The binder covered a patch on an ADP-ribosyltransferase from Weeksellaceae made of one face of a helix near the N-terminus, neighbouring strand residues, and a loop bearing a phenylalanine. The binder was a miniprotein of 76 residues, and the first of its three helices made most of the contacts.

Target sequence: MTGFYSTQEKLMNEALEKLPVYESENLLYRIENISEEQINRIYKVGKEITNKHFTSSSYDDFAIGKAMERRPYTILIRIESKNGRMIESLSTFNQEKEVLFKSKTKFYVDDIRMSTSPEDYITSIKTIILKEK

Starting binder sequence: MSLKHRQNMTYAKILMLAFNVLKKDFGTEKVSLGQQRSFSSIVDKLKKSVNDEKKFEKALSELETLVDEVLKITNQ

Computed backbone of the complex, before any changes:
Amino acid sequence: MTGFYSTQEKLMNEALEKLPVYESENLLYRIENISEEQINRIYKVGKEITNKHFTSSSYDDFAIGKAMERRPYTILIRIESKNGRMIESLSTFNQEKEVLFKSKTKFYVDDIRMSTSPEDYITSIKTIILKEK
Amino acid sequence: MSLKHRQNMTYAKILMLAFNVLKKDFGTEKVSLGQQRSFSSIVDKLKKSVNDEKKFEKALSELETLVDEVLKITNQ
């Protein structure tokens, strides 16, 4: 038997495969609290990134707006999903209308732009556009 | 709420899903009725401790242990 982390990771990814795929063409929402230096190092237009950990997002702009009221953030991320899984059907501890990506999902950095924040629909926020590969 | 706590909440959701996959795929001969009752108890602890990061983390650790026990039996 391989190490504890590797075995659980495989099971968790298999479990996600049993959930419905997010089928909408509307981009998913995610916020991150990272510095300008970290943004420039991680997110380069035209490059691919791999997120080692499960990536959480939401399809609902109201839910992300409420999260923005509660959590620190510096950027918005919009994600074109291919295989993100809707986990909201589980009995859960929060109501973020969550779509979850498997560990080690690859994302193409399509664009970085300023967009209107879903928190208030007035302020501008730096926004990273990702496409799931 | 801390970043760690949010990550733990997501992790807990996935582990709960994983336990249900194990139960469905292997039935009661591999996931005992006692283990199913332990699962229900731990889920209740998680739900009741959403706003208490330390209690939540403790209950999450119990869930991790339970899933590991079932995985070891299932893999044999």

All structures and binding outcomes described here were computed, not measured. Each variant was built on and compared with the template, meaning the best design up to that point.

The first variant changed arginine 6 to aspartate in the binder's first helix, where Arg6 had rested against the target's similarly charged Arg71. Given this swap, the model expected essentially unaltered binding, and the template was kept. Asp6 formed a salt bridge with Arg71, but turning repulsion into attraction apparently counted for little here, perhaps because water screened the charges.

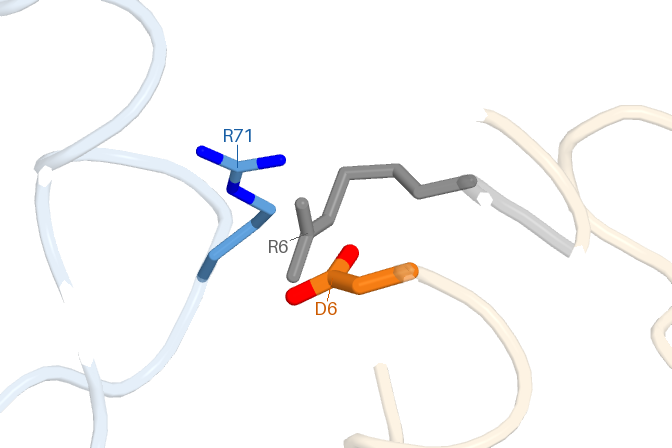
Arginine 6 to aspartate beside target Arg71, with the old side chain gray, the new one orange and target residues blue. The close-ups each come from a single predicted structure, whose polar contacts are dashed; some don't hold up in repeat predictions, and the text doesn't count them.

Next came lysine 13 to leucine with phenylalanine 56 to arginine. Both old residues had touched the target's Phe93, and Lys13 also had a hydrogen bond to its Asn94 and a salt bridge to its Glu98. In silico, affinity declined relative to the template. The binder could not be placed reliably. Losing the lysine's polar bonds or the aromatic packing could each explain the decline.

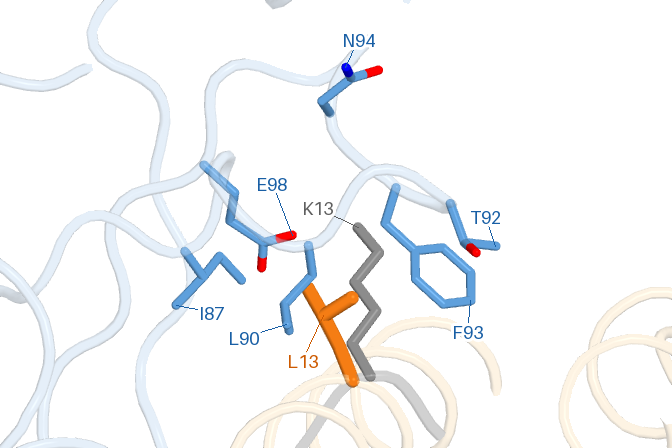
Lysine 13 to leucine, with target Phe93, Asn94 and Glu98.

In the third helix, phenylalanine 56 to tyrosine was paired with asparagine 75 to serine. Phe56 had leaned on target Phe93, while Asn75 only grazed target Thr7. The pair was predicted to be a setback. No dependable binding geometry emerged. A hydroxyl may have been unwelcome beside Phe93, though neither swap was tested alone.

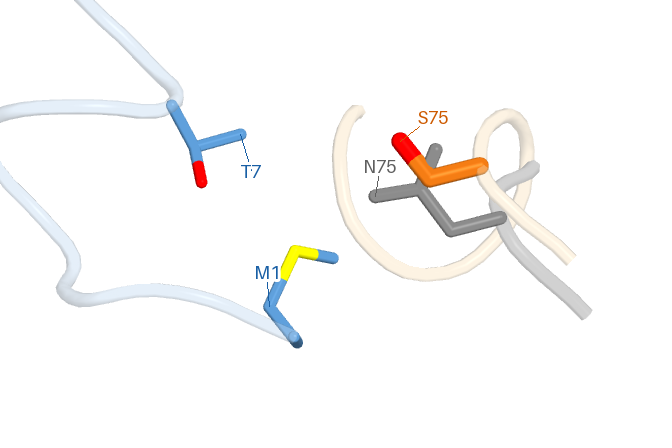
Asparagine 75 to serine near target Met1 and Thr7, with the variant overlaid on the template's pose.

Isoleucine 14 to tyrosine altered a first-helix residue nestled against the target's Met12, Phe54 and Leu100. The computed consequence was that binding worsened. The model did not settle on a complex, plausibly because this nonpolar pocket had no room for a large ring with a polar tip.

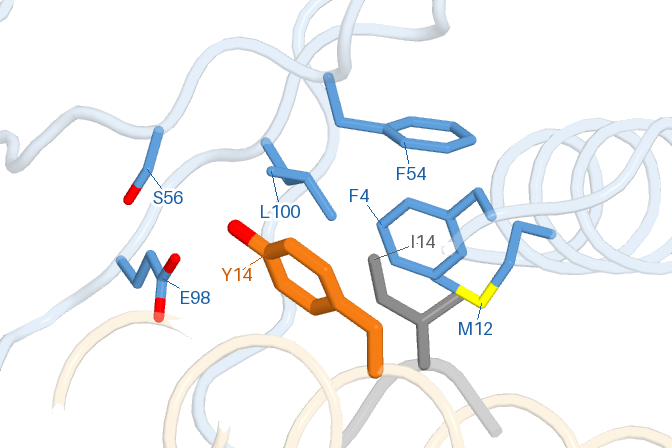
Isoleucine 14 to tyrosine among target Met12, Phe54 and Leu100.

Leucine 46 to isoleucine reshaped a second-helix side chain that touched target Phe93. In the predictions, this mutant looked like a wash, and it was not kept. Ile46 still met Phe93, suggesting that either isomer supplied enough nonpolar surface.

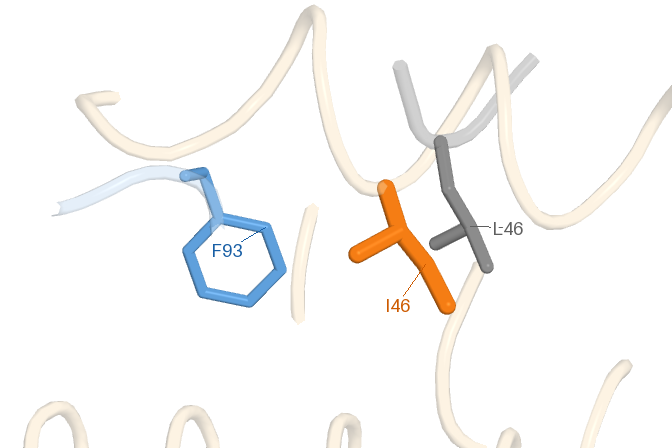
Leucine 46 to isoleucine beside target Phe93.

Leucine 15 to threonine came with aspartate 25 to glycine, both in the first helix. Leu15 had lain against target Met12, and Asp25 had brushed target Lys18. Given these swaps, the model expected diminished binding. The new contacts were uncertain. Both replacements suit a helix less well than the originals, so the main binding helix may have been destabilized.

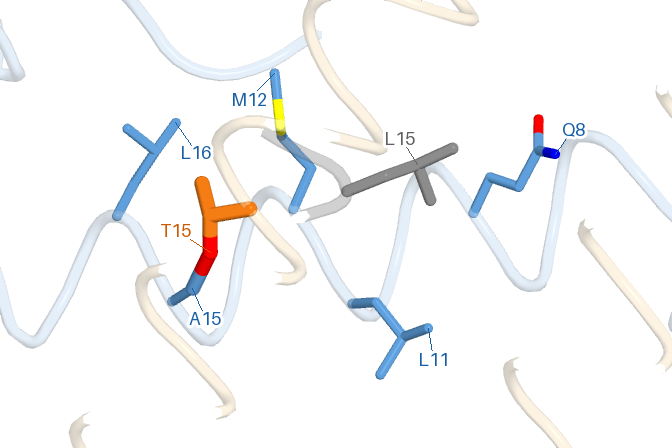
Leucine 15 to threonine, with target Leu11, Met12 and Ala15.

Leucine 71 to valine shortened a third-helix residue that rested on the target's Gln8 and Leu11. In silico, affinity was on par with the template, which stayed in place. Val71 only just reached Leu11, so the packing it gave up had probably contributed little.

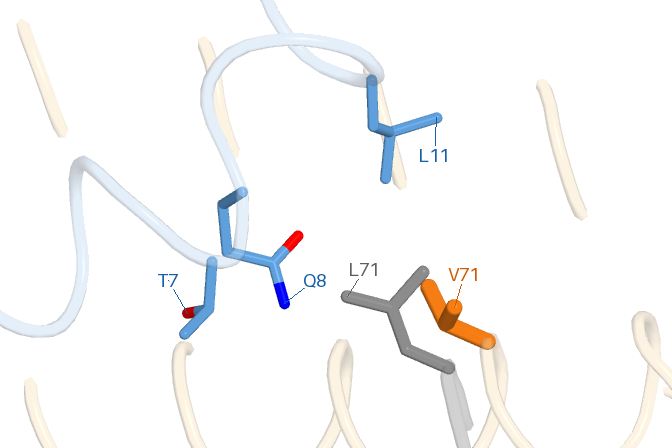
Leucine 71 to valine near target Thr7, Gln8 and Leu11.

Another variant combined isoleucine 14 to phenylalanine with alanine 18 to tyrosine. Ile14 had occupied the pocket by target Met12, and Ala18, a helical turn along, had touched target Leu11. By the model's estimate, this was a setback. No trustworthy complex resulted, and crowding by one or both rings was a plausible cause.

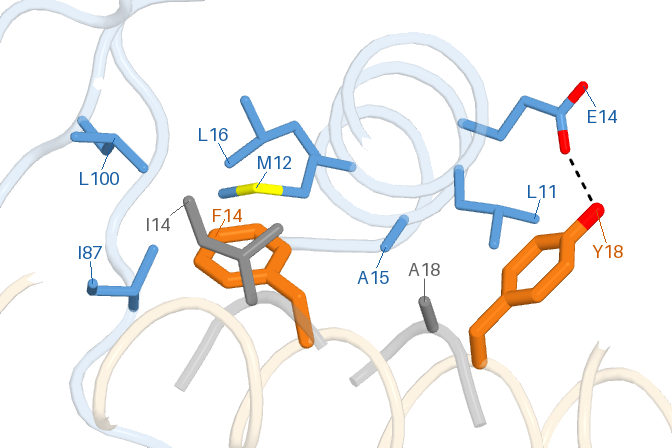
Isoleucine 14 to phenylalanine and alanine 18 to tyrosine, facing target Leu11, Met12, Ala15 and Leu100.

Aspartate 25 to tryptophan replaced a residue in only glancing contact with target Lys18. The predicted consequence was weaker binding. The binder's placement became uncertain, and so faint an original contact did not explain the loss.

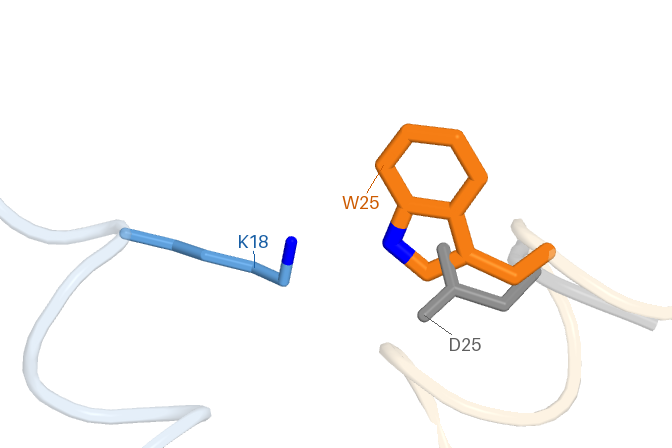
Aspartate 25 to tryptophan near target Lys18, with the variant overlaid on the template's pose.

Lysine 47 to leucine, in the second helix, was tried with asparagine 75 to serine. Lys47 had skimmed the target's Ser91 and Phe93, and Asn75 its Thr7. As modelled, this mutant looked like a step backward. It gave no reliable structure of the complex, and the light contacts at stake offered no clear reason.

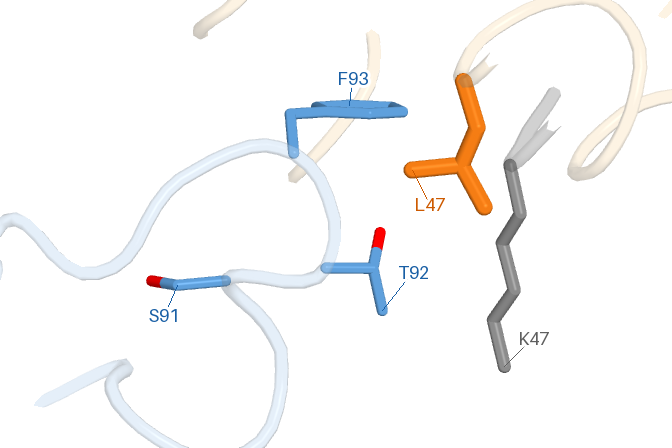
Lysine 47 to leucine beside target Ser91, Thr92 and Phe93.

Leucine 17 to tyrosine and alanine 18 to asparagine changed neighbours in the first helix. Leu17 had sat against the target's Ala15, Leu19 and Leu90, and Ala18 against its Leu11. Given both swaps, the model expected poorer binding. The interface was left unresolved, but larger, more polar side chains probably matched this greasy stretch badly.

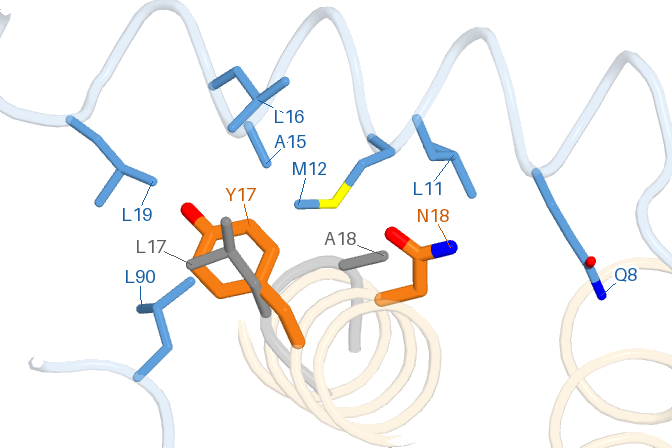
Leucine 17 to tyrosine and alanine 18 to asparagine, with target Leu11, Ala15, Leu19 and Leu90.

Lysine 13 to leucine returned, now with aspartate 68 to arginine in the third helix. Lys13 had engaged the target's Phe93, Asn94 and Glu98, and Asp68 had hydrogen-bonded to its Gln8. In silico, affinity fell below the template's. No clear bound arrangement was found. Both variants lacking Lys13 had now lost ground, which hinted that its charge mattered without isolating the effect.

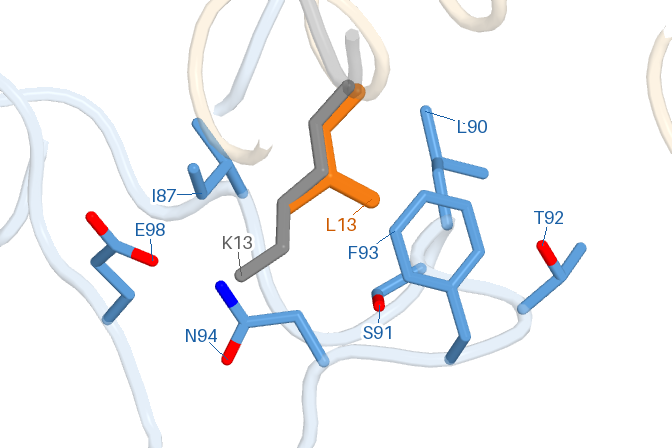
Lysine 13 to leucine near target Leu90, Phe93, Asn94 and Glu98.

Arginine 6 to glutamate was combined with tyrosine 11 to methionine. Arg6 had faced target Arg71, while Tyr11 had hydrogen-bonded to target Gln8 and touched target Met12. The pair was predicted to be a large improvement, and it became the template.

Glu6 formed salt bridges with the target's Arg30 and Arg71, and Met11 lay against its Met12 and Phe54. Binder Met1, Gln7 and Ile14 gained contacts with target Arg71, His53 and Leu16 respectively, while binder Thr10 left target Leu100. Flexible methionine may have fitted the nonpolar surface better than tyrosine. Since aspartate at position 6 had changed little, charge reversal alone seemed insufficient, although glutamate's longer reach could have helped.

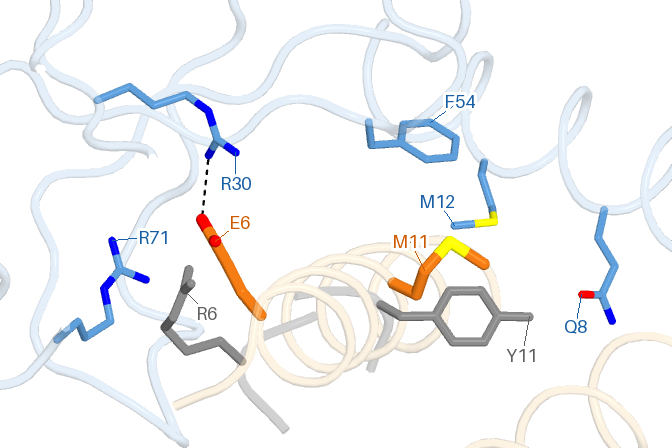
Tyrosine 11 to methionine and arginine 6 to glutamate, with target Gln8, Met12, Arg30, Phe54 and Arg71.

Methionine 1 to glutamate was then paired with methionine 11 to tryptophan. At the binder's tip, Met1 had touched target Arg71, and Met11 had touched target Met12 and Phe54. The computed consequence was that binding worsened sharply. The model could not position the binder with confidence. Tryptophan may have been too bulky, though the other swap could have shared the blame.

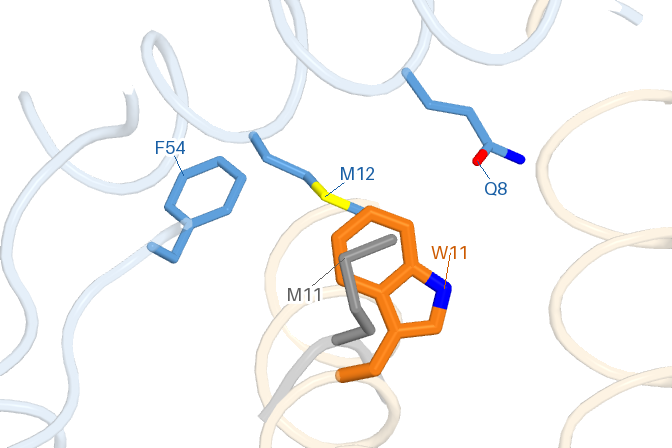
Methionine 11 to tryptophan among target Gln8, Met12 and Phe54.

Methionine 9 to isoleucine changed a first-helix residue lying against target Phe93. In the predictions, this mutant looked like an improvement, and it became the template. Ile9 kept that contact, while binder Ala12 lost its own with the ring. The contacts did not explain the gain, but a stiffer side chain may have had less freedom to lose on binding.

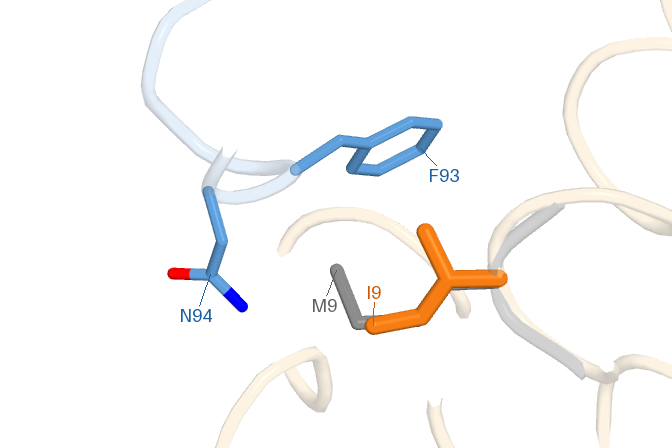
Methionine 9 to isoleucine beside target Phe93 and Asn94.

Glutamine 7 to alanine came with aspartate 25 to glutamate. Gln7 had rested on target His53 and hydrogen-bonded to it, whereas Asp25 had no lasting partner in this template. Given these swaps, the model expected greatly diminished binding. Neither new residue held a consistent contact, making the lost His53 interaction the likelier, though unproven, cause.

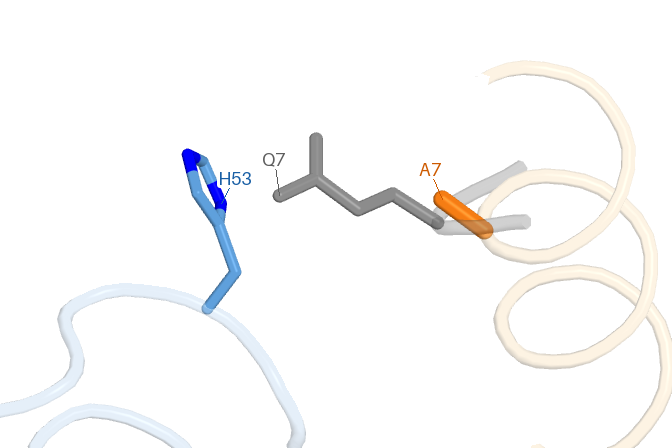
Glutamine 7 to alanine beside target His53.

Leucine 15 to tyrosine replaced a side chain touching target Met12. In silico, affinity dropped far below the template's. Tyr15 still met Met12 and added a hydrogen bond to target Gln8. Binder Met11 gained contact with target Phe54, but binder Ile14 parted from target Leu16. The ring may have nudged the helices out of their best fit, at a cost the new bond could not repay.

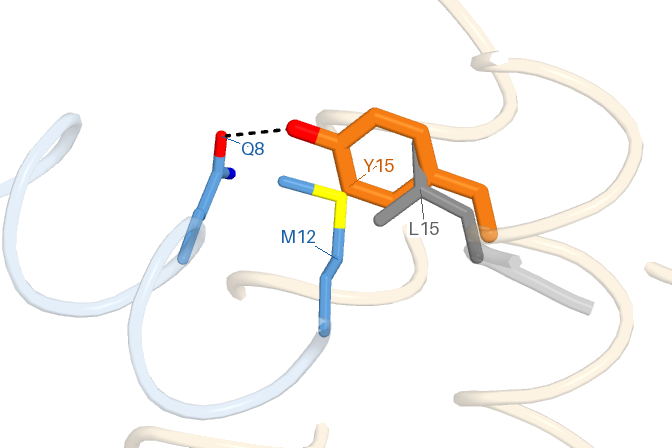
Leucine 15 to tyrosine, with target Gln8 and Met12.

Glutamine 7 to phenylalanine was joined by glutamate 64 to aspartate in the third helix. Gln7 had bonded to target His53, and Glu64 had shared a backbone hydrogen bond with target Gln8. This was predicted to be a severe setback. Phe7 touched His53 without a hydrogen bond, and Asp64 bonded to Gln8. Binder Glu6 and Met11 picked up target Arg71 and Phe54, but Ile14 again lost target Leu16. Either the missing polar bond or the shorter acid could have been responsible.

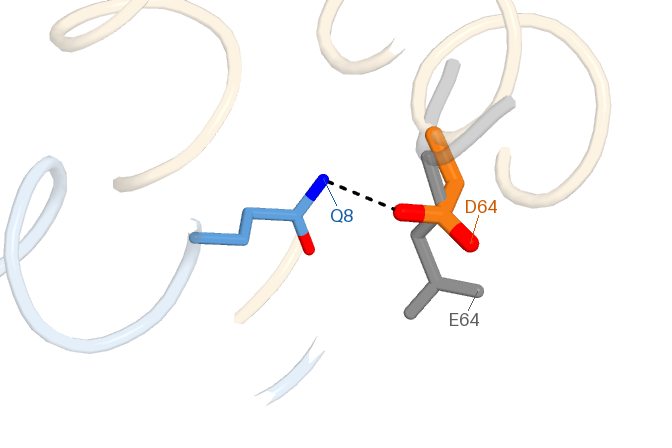
Glutamate 64 to aspartate beside target Gln8.

Isoleucine 14 to valine was paired with valine 21 to glutamine. Ile14 had touched the target's Met12, Leu16, Phe54 and Leu100, and Val21 its Ala15 and Lys18. The computed consequence was that binding improved, and this variant became the template.

The binder shifted, with Val14 meeting target Met12, Ala15, Leu16 and Ile87, and Gln21 merely grazing Lys18. Binder Gln7 moved from target His53 to Phe4, and binder Met11 reached target Phe4 and Gln8. Binder Glu6 lost target Arg30, and binder Leu15 lost target Met12. The smaller residue at position 14 may have let the helix reseat, but the two swaps were never separated.

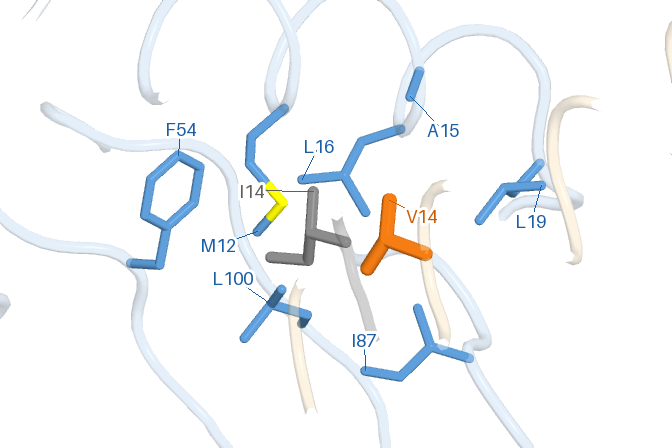
Isoleucine 14 to valine among target Met12, Ala15, Leu16 and Ile87.

That variant was the best overall, with predicted binding far better than the start's. It carried arginine 6 to glutamate, methionine 9 to isoleucine, tyrosine 11 to methionine, isoleucine 14 to valine and valine 21 to glutamine.

Final binder sequence: MSLKHEQNITMAKVLMLAFNQLKKDFGTEKVSLGQQRSFSSIVDKLKKSVNDEKKFEKALSELETLVDEVLKITNQ

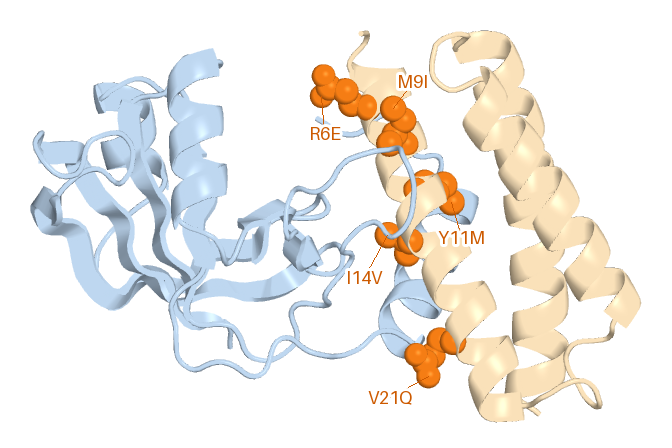
The final complex, with the target pale blue, the binder pale orange and side chains that differ from the start as orange spheres.

The predictions favored a binder that covered two nonpolar areas. Against the target's helix, they favored small or medium nonaromatic side chains, namely binder Met11, Val14, Leu15, Leu17 and Ala18. Around target Phe93, the best design placed a hydrophobic collar of Ile9, Met16, Val50 and Phe56. It also retained Lys13 to bond with target Asn94 and Glu98, Glu64 to bond with target Gln8, and glutamine at position 7. An acid at binder position 6 suited the nearby target arginines, but showed no predicted benefit by itself.

The predictions most consistently disfavored bulk along the first helix, since every variant that introduced an aromatic ring at position 7, 11, 14, 15, 17, 18 or 25 fared worse, though often alongside a second swap. Variants that replaced binder Gln7, Lys13 or Phe56, always in paired swaps, also lost ground. On this surface, a close fit appeared to matter more than an extra hydrogen bond or salt bridge.